Editing a minibinder against the TFIIS central domain

The target is the TFIIS central domain of rat transcription elongation factor A protein 2. Its site is mostly helical, a hydrophobic patch bordered by charged side chains.

Target sequence: VRNKCREMLTLALQTDHDHVAVGVSCEHLSSQIEECIFLDVGNTDMKYKNRVRSRISNLKDAKNPGLRRNVLCGAITPQQIAVMTSEEMASDELKEIRKAMTKEAIREHQMARTGGT

Starting binder, 94 residues: SRLARLAVRSIRALRRGDLGSFQRNVRALYIEIHRLQRAGLDTPPMRALRDVVAQMYMNDDYSTRRERRRAIRQLLRVLRRNGFTRIARLVAAA

Structure prediction before any mutation:
């Protein structure tokens, strides 16, 4: 399971030849990303498989090439991409919005507890 | 088409329980989808097909007839919903 996931992540990183300009080993980088996903989930069951498929989809997304490019250049680390939500991955702008949205979700949760409506 | 041939080979192997041939053909199918996406055919239907094929490739739990049938049904559902009707017909007949 894990080797197959590393292979698919390698192909995702190689979308549109962006990796050529950076000169990074996609095989090494995909192995780091996969290991971080495995360490976060703890197994290779459904949650792990869904996480890997999510990363493949987002890294190949032609409407958001900045995600792939930031991972290739190191601006987004394997540790970060392994645990990001779909919203956080949507764009570099949403990376900053992720910080704000996390704070907003906490405030909404607090308001729901205290205000009710 | 090469997509159709690889999909049919994959499902024939899965139905007969030949998991080695199944894995080889599903891998080839995934690589072919990736090639087509890079060639400009990165459409919503192709992305849906990639996702179900990735799921088939990463799963190791095909020892039971129930799991094999489930995988075939899921592939057919995706093929039909996304306009791959010829491939769906060939896979269903395999």
């Amino acid at each position: 399971v894990r080797n197959k996931c590393r292979e698919m992540l390698t192909l995702a990183l190689q979308t549109d030849h962006d990796h050529v300009a950076v000169g990074v080993s996609c095989e090494h980088l995909s192995s780091q990303i996969e290991e971080c996903i495995f360490l976060d989930v703890g197994n290779t069951d459904m949650k792990y498989k869904n996480r890997v498929r999510s990363r493949i989809s987002n890294l190949k997304d032609a409407k958001n090439p900045g995600l792939r490019r930031n991972v290739l250049c190191g601006a987004i680390t394997p540790q970060q991409i392994a645990v990001m939500t779909s919203e956080e991955m949507a764009s570099d702008e949403l990376k900053e919005i992720r910080k704000a949205m996390t704070k907003e979700a906490i405030r909404e949760h607090q308001m729901a507890r205290t205000g009710g409506t | 088409s090469r997509l159709a041939r690889l999909a049919v080979r994959s499902i024939r192997a899965l139905r007969r329980g030949d998991l080695g041939s199944f894995q080889r053909n599903v891998r080839a199918l995934y690589i072919e989808i990736h090639r087509l996406q890079r060639a400009g055919l990165d459409t919503p239907p192709m992305r849906a097909l990639r996702d179900v094929v990735a799921q088939m490739y990463m799963n190791d739990d095909y020892s039971t007839r129930r799991e094999r049938r489930r995988a075939i049904r899921q592939l057919l559902r995706v093929l039909r919903r996304n306009g791959f009707t010829r491939i769906a017909r060939l896979v269903a007949a395999a």

Every structure and binding outcome here is computed, not measured. Target residues are labelled as such, and all others are the binder's. At the start, binder helices 2 and 3 cover target Cys5, Met8, Leu11 and Val52, with polar contacts around the rim.

1. The edits are alanine in place of Arg38, which packs against and hydrogen-bonds to target His17 from helix 2, and aspartate in place of loop residue Asn59, which hydrogen-bonds to target Lys49. The predicted interaction with the target benefits, and both edits carry forward. Ala38 has no lasting contact, while Asp59 forms a salt bridge with target Lys49. Either edit could help by making the binder less positive near a lysine-rich site.

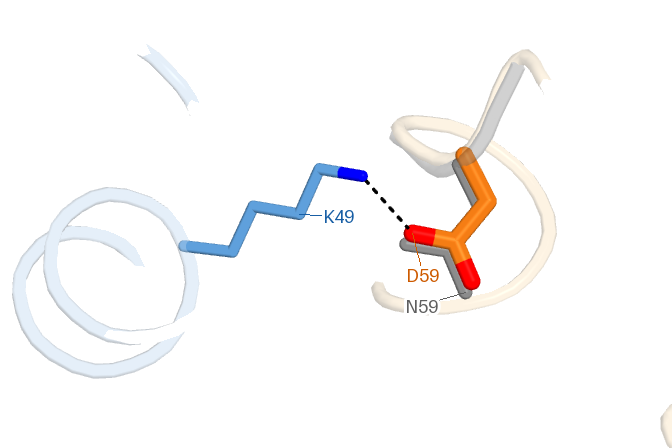
Aspartate in place of Asn59 beside target Lys49, with the old side chain gray, the new one orange and the target blue. Here and below, any dashes link polar atoms that lie close in one sampled model; only those that persist from model to model count as bonds in the text.

2. Helix 3 takes glutamine in place of both Arg50 and Tyr57, and tryptophan in place of Met58. Arg50 lies against target Ser57 and Lys60, Tyr57 contacts target Lys4, Glu7 and Met8, and Met58 nestles among target Cys5, Met8, Lys49, Val52 and Arg53. Our model suggests that these edits severely hinder recognition, and they are dropped. No reliable pose emerges. Tryptophan may overfill the pocket, and glutamine probably cannot replace the tyrosine ring's packing.

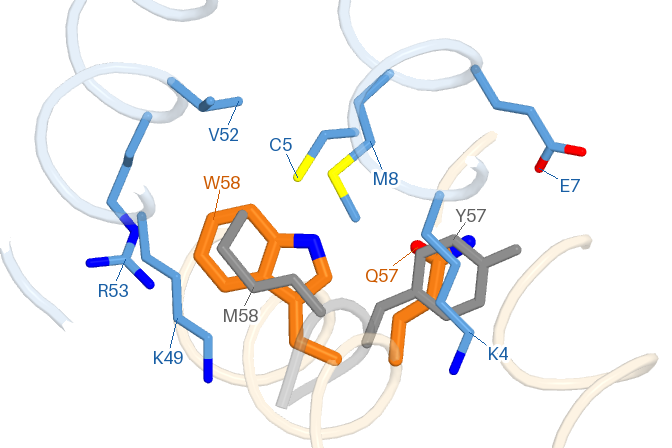
Tryptophan in place of Met58 and glutamine in place of Tyr57, with target Lys4, Glu7, Met8 and Val52.

3. This design has arginine in place of Ser21, aspartate in place of Gln23, and alanine in place of both Arg47 and Arg50. Gln23 in helix 2 grazes target Lys4, Arg50 meets target Ser57 and Lys60, and the others lack steady contacts. Carrying these edits, the binder is predicted to be weaker than the best design so far. Asp23 gains a salt bridge to target Lys4, but Ala50 only brushes target Lys60 and His34 loses its hydrogen bond there. Arg27 and Asp60 also lose packing, so the losses may outweigh the gain.

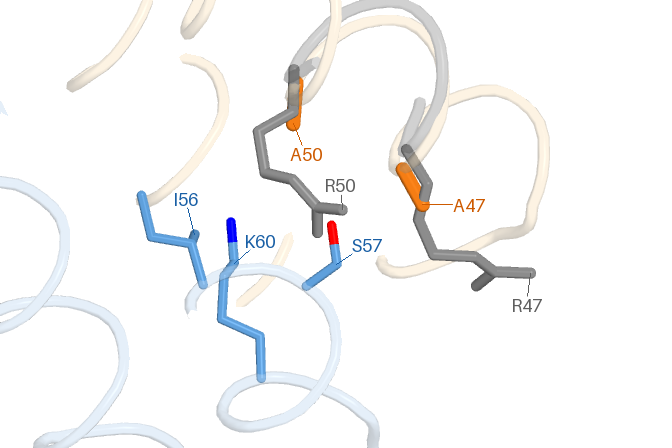
Alanine in place of Arg50 and Arg47, with target Ile56, Ser57 and Lys60.

4. Helices 2 and 3 take histidine in place of Glu32, aspartate in place of Ala38, alanine in place of Arg50 and isoleucine in place of Val52. Of the old residues, only Arg50 has steady contacts, with target Ser57 and Lys60. Assessed for binding, the variant is predicted to hold slightly more strongly and becomes the best design so far. Asp38 rests on target Thr15 and hydrogen-bonds to the backbone of target Asp16, despite their like charges. His34 switches its hydrogen bond from target Lys60 to the backbone of target Leu11. Removing Arg50 may ease repulsion from target Lys60, though design 3 shows that this guarantees no gain.

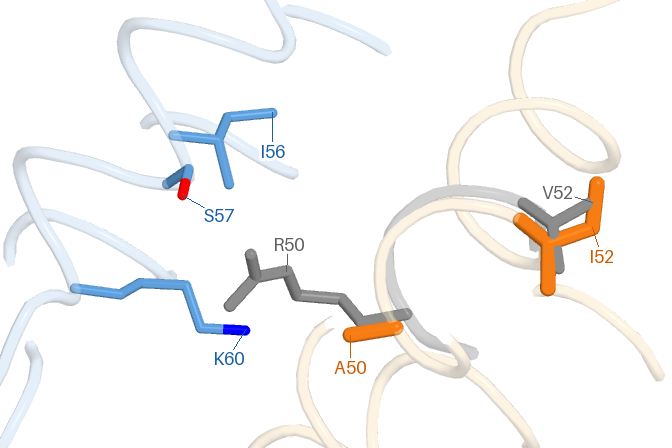
Alanine in place of Arg50 and isoleucine in place of Val52, with target Ile56, Ser57 and Lys60.

5. The edits are serine in place of Asp59, the partner of target Lys49, and, at positions without steady contacts, leucine in place of Tyr62 and glutamate in place of Arg69. With these, the modelled complex seems slightly more tightly bound, and all are kept. Ser59 only skims target Lys49, while neighbouring Asp60 takes over the salt bridge and regains packing against target Val1. One acid in this spot appears sufficient.

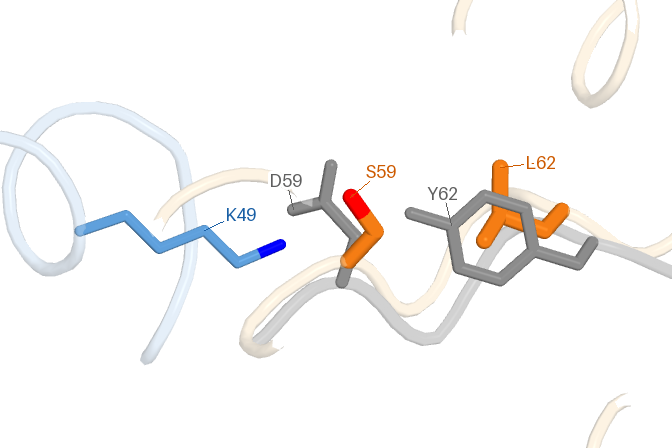
Serine in place of Asp59 and leucine in place of Tyr62, with target Lys49.

6. This design has aspartate in place of Gly20, arginine in place of Asp38 and phenylalanine in place of Ala50. Gly20 has no steady partner, Asp38 contacts target Thr15 and Asp16, and Ala50 grazes target Lys60. As long as these edits are included, the binder is expected to underperform the best design so far. Arg38 forms a salt bridge with target Asp16, and Phe50 covers target Ile56 and Lys60. However, Arg38 also nears the positive target Lys60, and His34 leaves target Leu11 for that lysine, either of which may be costly.

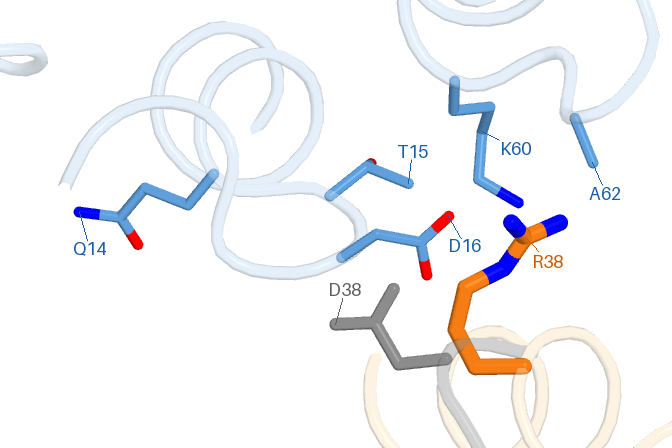
Arginine in place of Asp38, with target Thr15, Asp16 and Lys60.

7. The edits are glutamate in place of Gln23, serine in place of Asp38, glutamine in place of Ala50 and glycine in place of loop residue Ser63. Asp38 holds target Thr15 and Asp16, while the others touch the target lightly at most. The predicted interaction is essentially unaffected, and the edits are not kept. Ser38 loses those contacts, but Glu23 pairs with target Lys4 and Arg47 hydrogen-bonds to the backbone of target Ser57. Gains and losses may cancel.

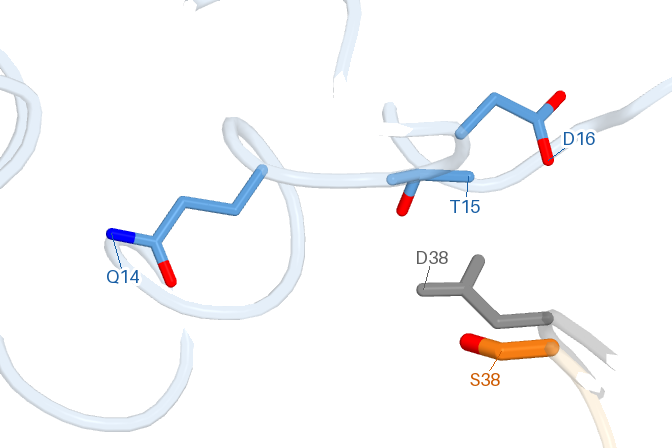
Serine in place of Asp38, with target Gln14, Thr15 and Asp16.

8. This design has alanine in place of Asp38, asparagine in place of Asp42 and arginine in place of Gln74. Asp38 contacts target Thr15 and Asp16, loop residue Asp42 brushes target Lys60 and Ala62, and Gln74 in helix 4 has no steady partner. Our model suggests that the edits hinder recognition, so they are dropped. Position 38 loses its contacts, and His34 loses its hydrogen bond to target Leu11. Each edit also makes the binder more positive, which may suit this site poorly.

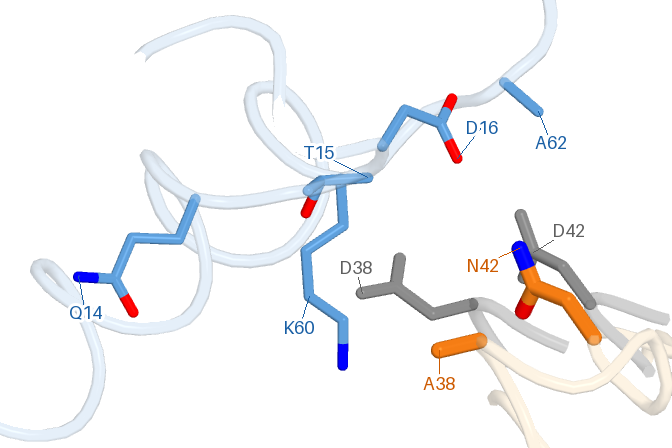
Alanine in place of Asp38 and asparagine in place of Asp42, with target Thr15, Asp16, Lys60 and Ala62.

9. Helix 2 takes histidine in place of Arg27, leucine in place of Tyr30 and methionine in place of Ile31. Arg27 forms a salt bridge with target Glu7, Tyr30 covers target Met8 and Leu11, and Ile31 grazes that leucine. Carrying these edits, the binder is predicted to be far weaker than the best design so far. Its placement is uncertain, but losing both a charge pair and an aromatic ring is a plausible cause.

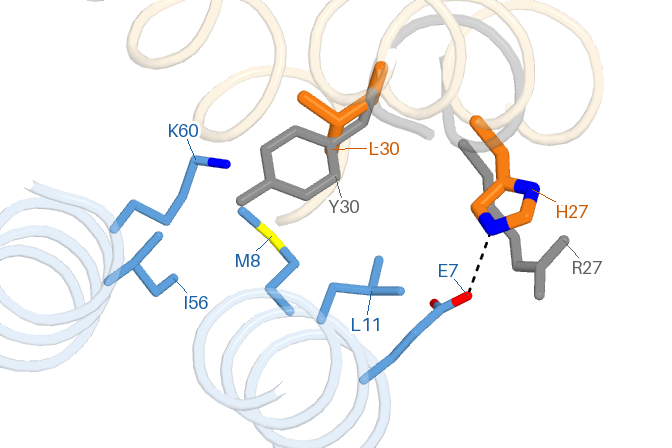
Leucine in place of Tyr30 and histidine in place of Arg27, with target Glu7, Met8 and Leu11.

10. The edits are serine in place of Asp38, isoleucine in place of Met58, glycine in place of Ser63 and leucine in place of Ile87. Asp38 meets target Thr15 and Asp16, Met58 fills its pocket, and the others lack steady contacts. Assessed for binding, the variant is predicted to hold far less strongly than the best design so far. Ser38 keeps only faint contacts, and Ile58 stays in the pocket but misses target Val52. Since design 7 tolerates Ser38 and Gly63, the shorter reach of branched isoleucine is the likeliest cause.

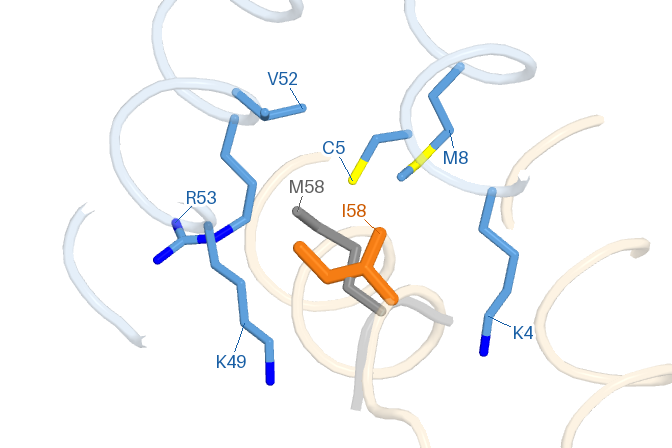
Isoleucine in place of Met58, with target Cys5, Met8, Lys49, Val52 and Arg53.

11. This design has phenylalanine in place of Tyr30, leucine in place of His34, tryptophan in place of Asp51 and aspartate in place of Met58. Tyr30 and His34 share target Leu11, Asp51 forms a salt bridge with target Arg53, and Met58 occupies the pocket. With these edits, the modelled complex seems far more loosely bound, and they are discarded. There is no dependable pose. Burying a charge in a greasy pocket is probably costly, as is losing the salt bridge.

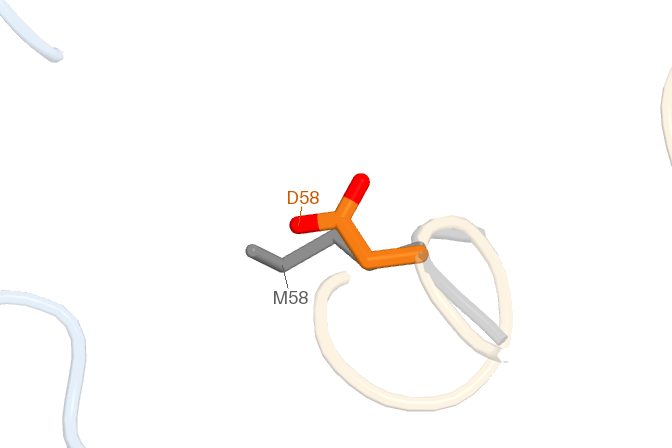
Aspartate in place of Met58, with the earlier binder superimposed on the new pose.

12. Helix 3 takes glutamate in place of Gln55, which leans on target Arg53, and alanine in place of Tyr57, which packs against target Lys4 and Met8 and hydrogen-bonds to target Glu7. As long as these edits are included, the binder is expected to fall far short of the best design so far. It cannot be placed with confidence. Glutamate should suit a nearby arginine, so suspicion falls on the missing tyrosine, consistent with design 2.

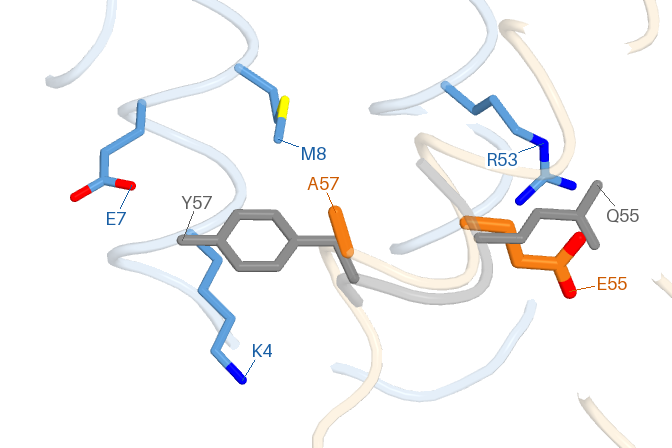
Alanine in place of Tyr57 and glutamate in place of Gln55, with target Lys4, Glu7, Met8 and Arg53.

13. The edits are glycine in place of Ala54, which grazes target Met8, and tyrosine in place of Asp60, which contacts target Val1 and Lys49. The predicted interaction suffers greatly, and neither is kept. Tyr60 finds no steady partner, and Met58 slips from target Val52, although Ser59 now engages target Lys49. The lost salt bridge may be responsible, or glycine may loosen helix 3.

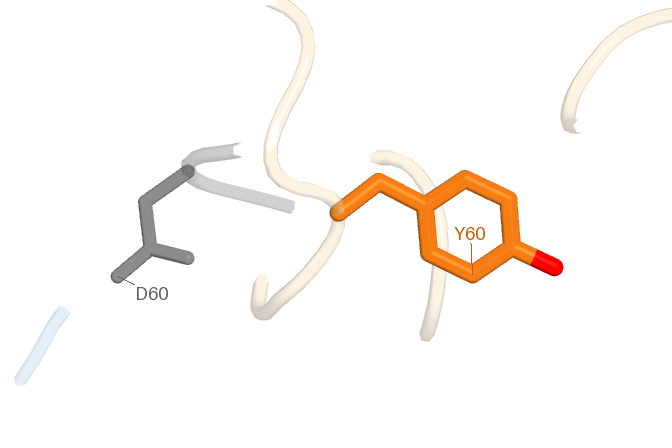
Tyrosine in place of Asp60, with the earlier binder superimposed on the new pose.

14. This design has glutamate in place of Gln23, glycine in place of Ser63 and glutamine in place of Glu67. Gln23 brushes target Lys4, and the others have no lasting contact. Our model suggests that the edits leave recognition about the same, and they are not carried forward. Glu23 again forms a salt bridge with target Lys4, perhaps too exposed to water to add much.

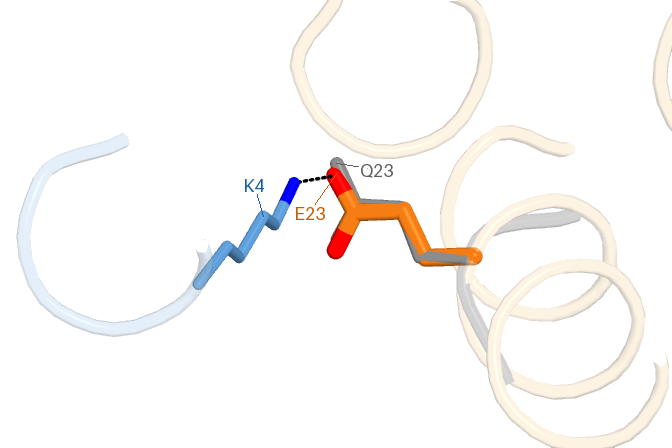
Glutamate in place of Gln23, with target Lys4.

15. The edits are phenylalanine in place of Tyr30, aspartate in place of His34, glutamate in place of Asp38 and serine in place of Gln55. The old helix 2 residues span target Met8, Leu11, Thr15 and Asp16, while Gln55 meets target Arg53. Carrying these edits, the binder is predicted to be weaker than the best design so far. Phe30, Glu38 and Ser55 preserve their predecessors' contacts, but Asp34 abandons target Leu11 and Thr15 for a salt bridge with target Lys60, and Met58 loses target Val52. The lost packing may explain the decline.

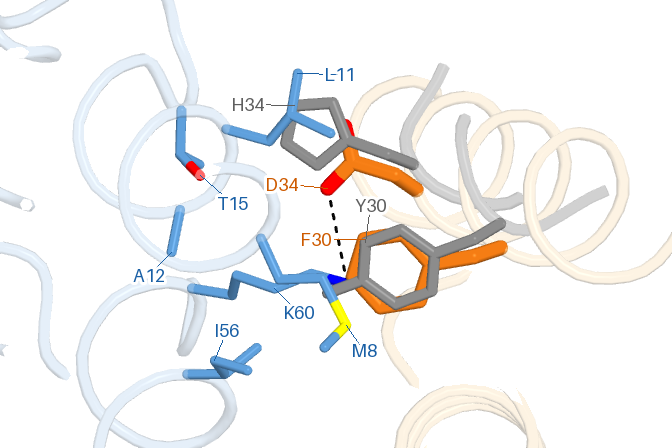
Phenylalanine in place of Tyr30 and aspartate in place of His34, with target Met8, Leu11, Thr15 and Lys60.

The overall best is design 5, which builds on designs 1 and 4. It is predicted to bind far better than the start, with a confidently modelled interface.

Final sequence: SRLARLAVRSIRALRRGDLGSFQRNVRALYIHIHRLQDAGLDTPPMRALADIVAQMYMSDDLSTRRERERAIRQLLRVLRRNGFTRIARLVAAA

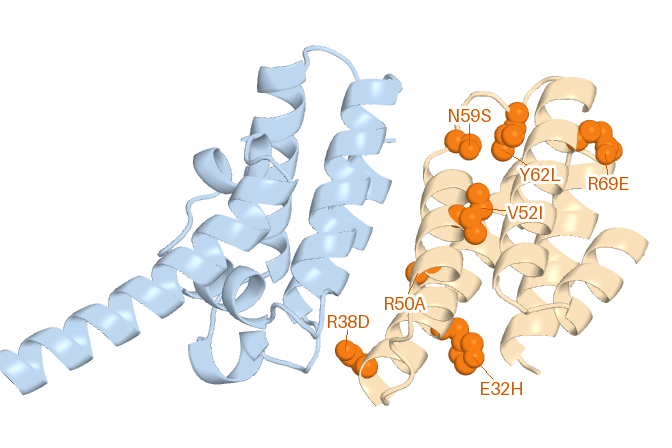
The final complex, with the target pale blue, the binder pale orange and side chains that differ from the start as orange spheres.

Because edits always come in groups, each position's role is an inference. The predictions favor a long, unbranched methionine at 58 reaching target Val52, tyrosine at 57 against target Lys4 and Met8, an aromatic ring at 30, and histidine at 34 on target Leu11. Around this core, they favor Arg27, Asp51 and Asp60 opposite target Glu7, Arg53 and Lys49 respectively, with Gln37 hydrogen-bonding to target Lys60. Aspartate suits position 38, though serine can be tolerated. They argue against branched, bulky or charged residues at 58, removing the rings at 30 or 57, and giving up core packing for an extra salt bridge at the rim.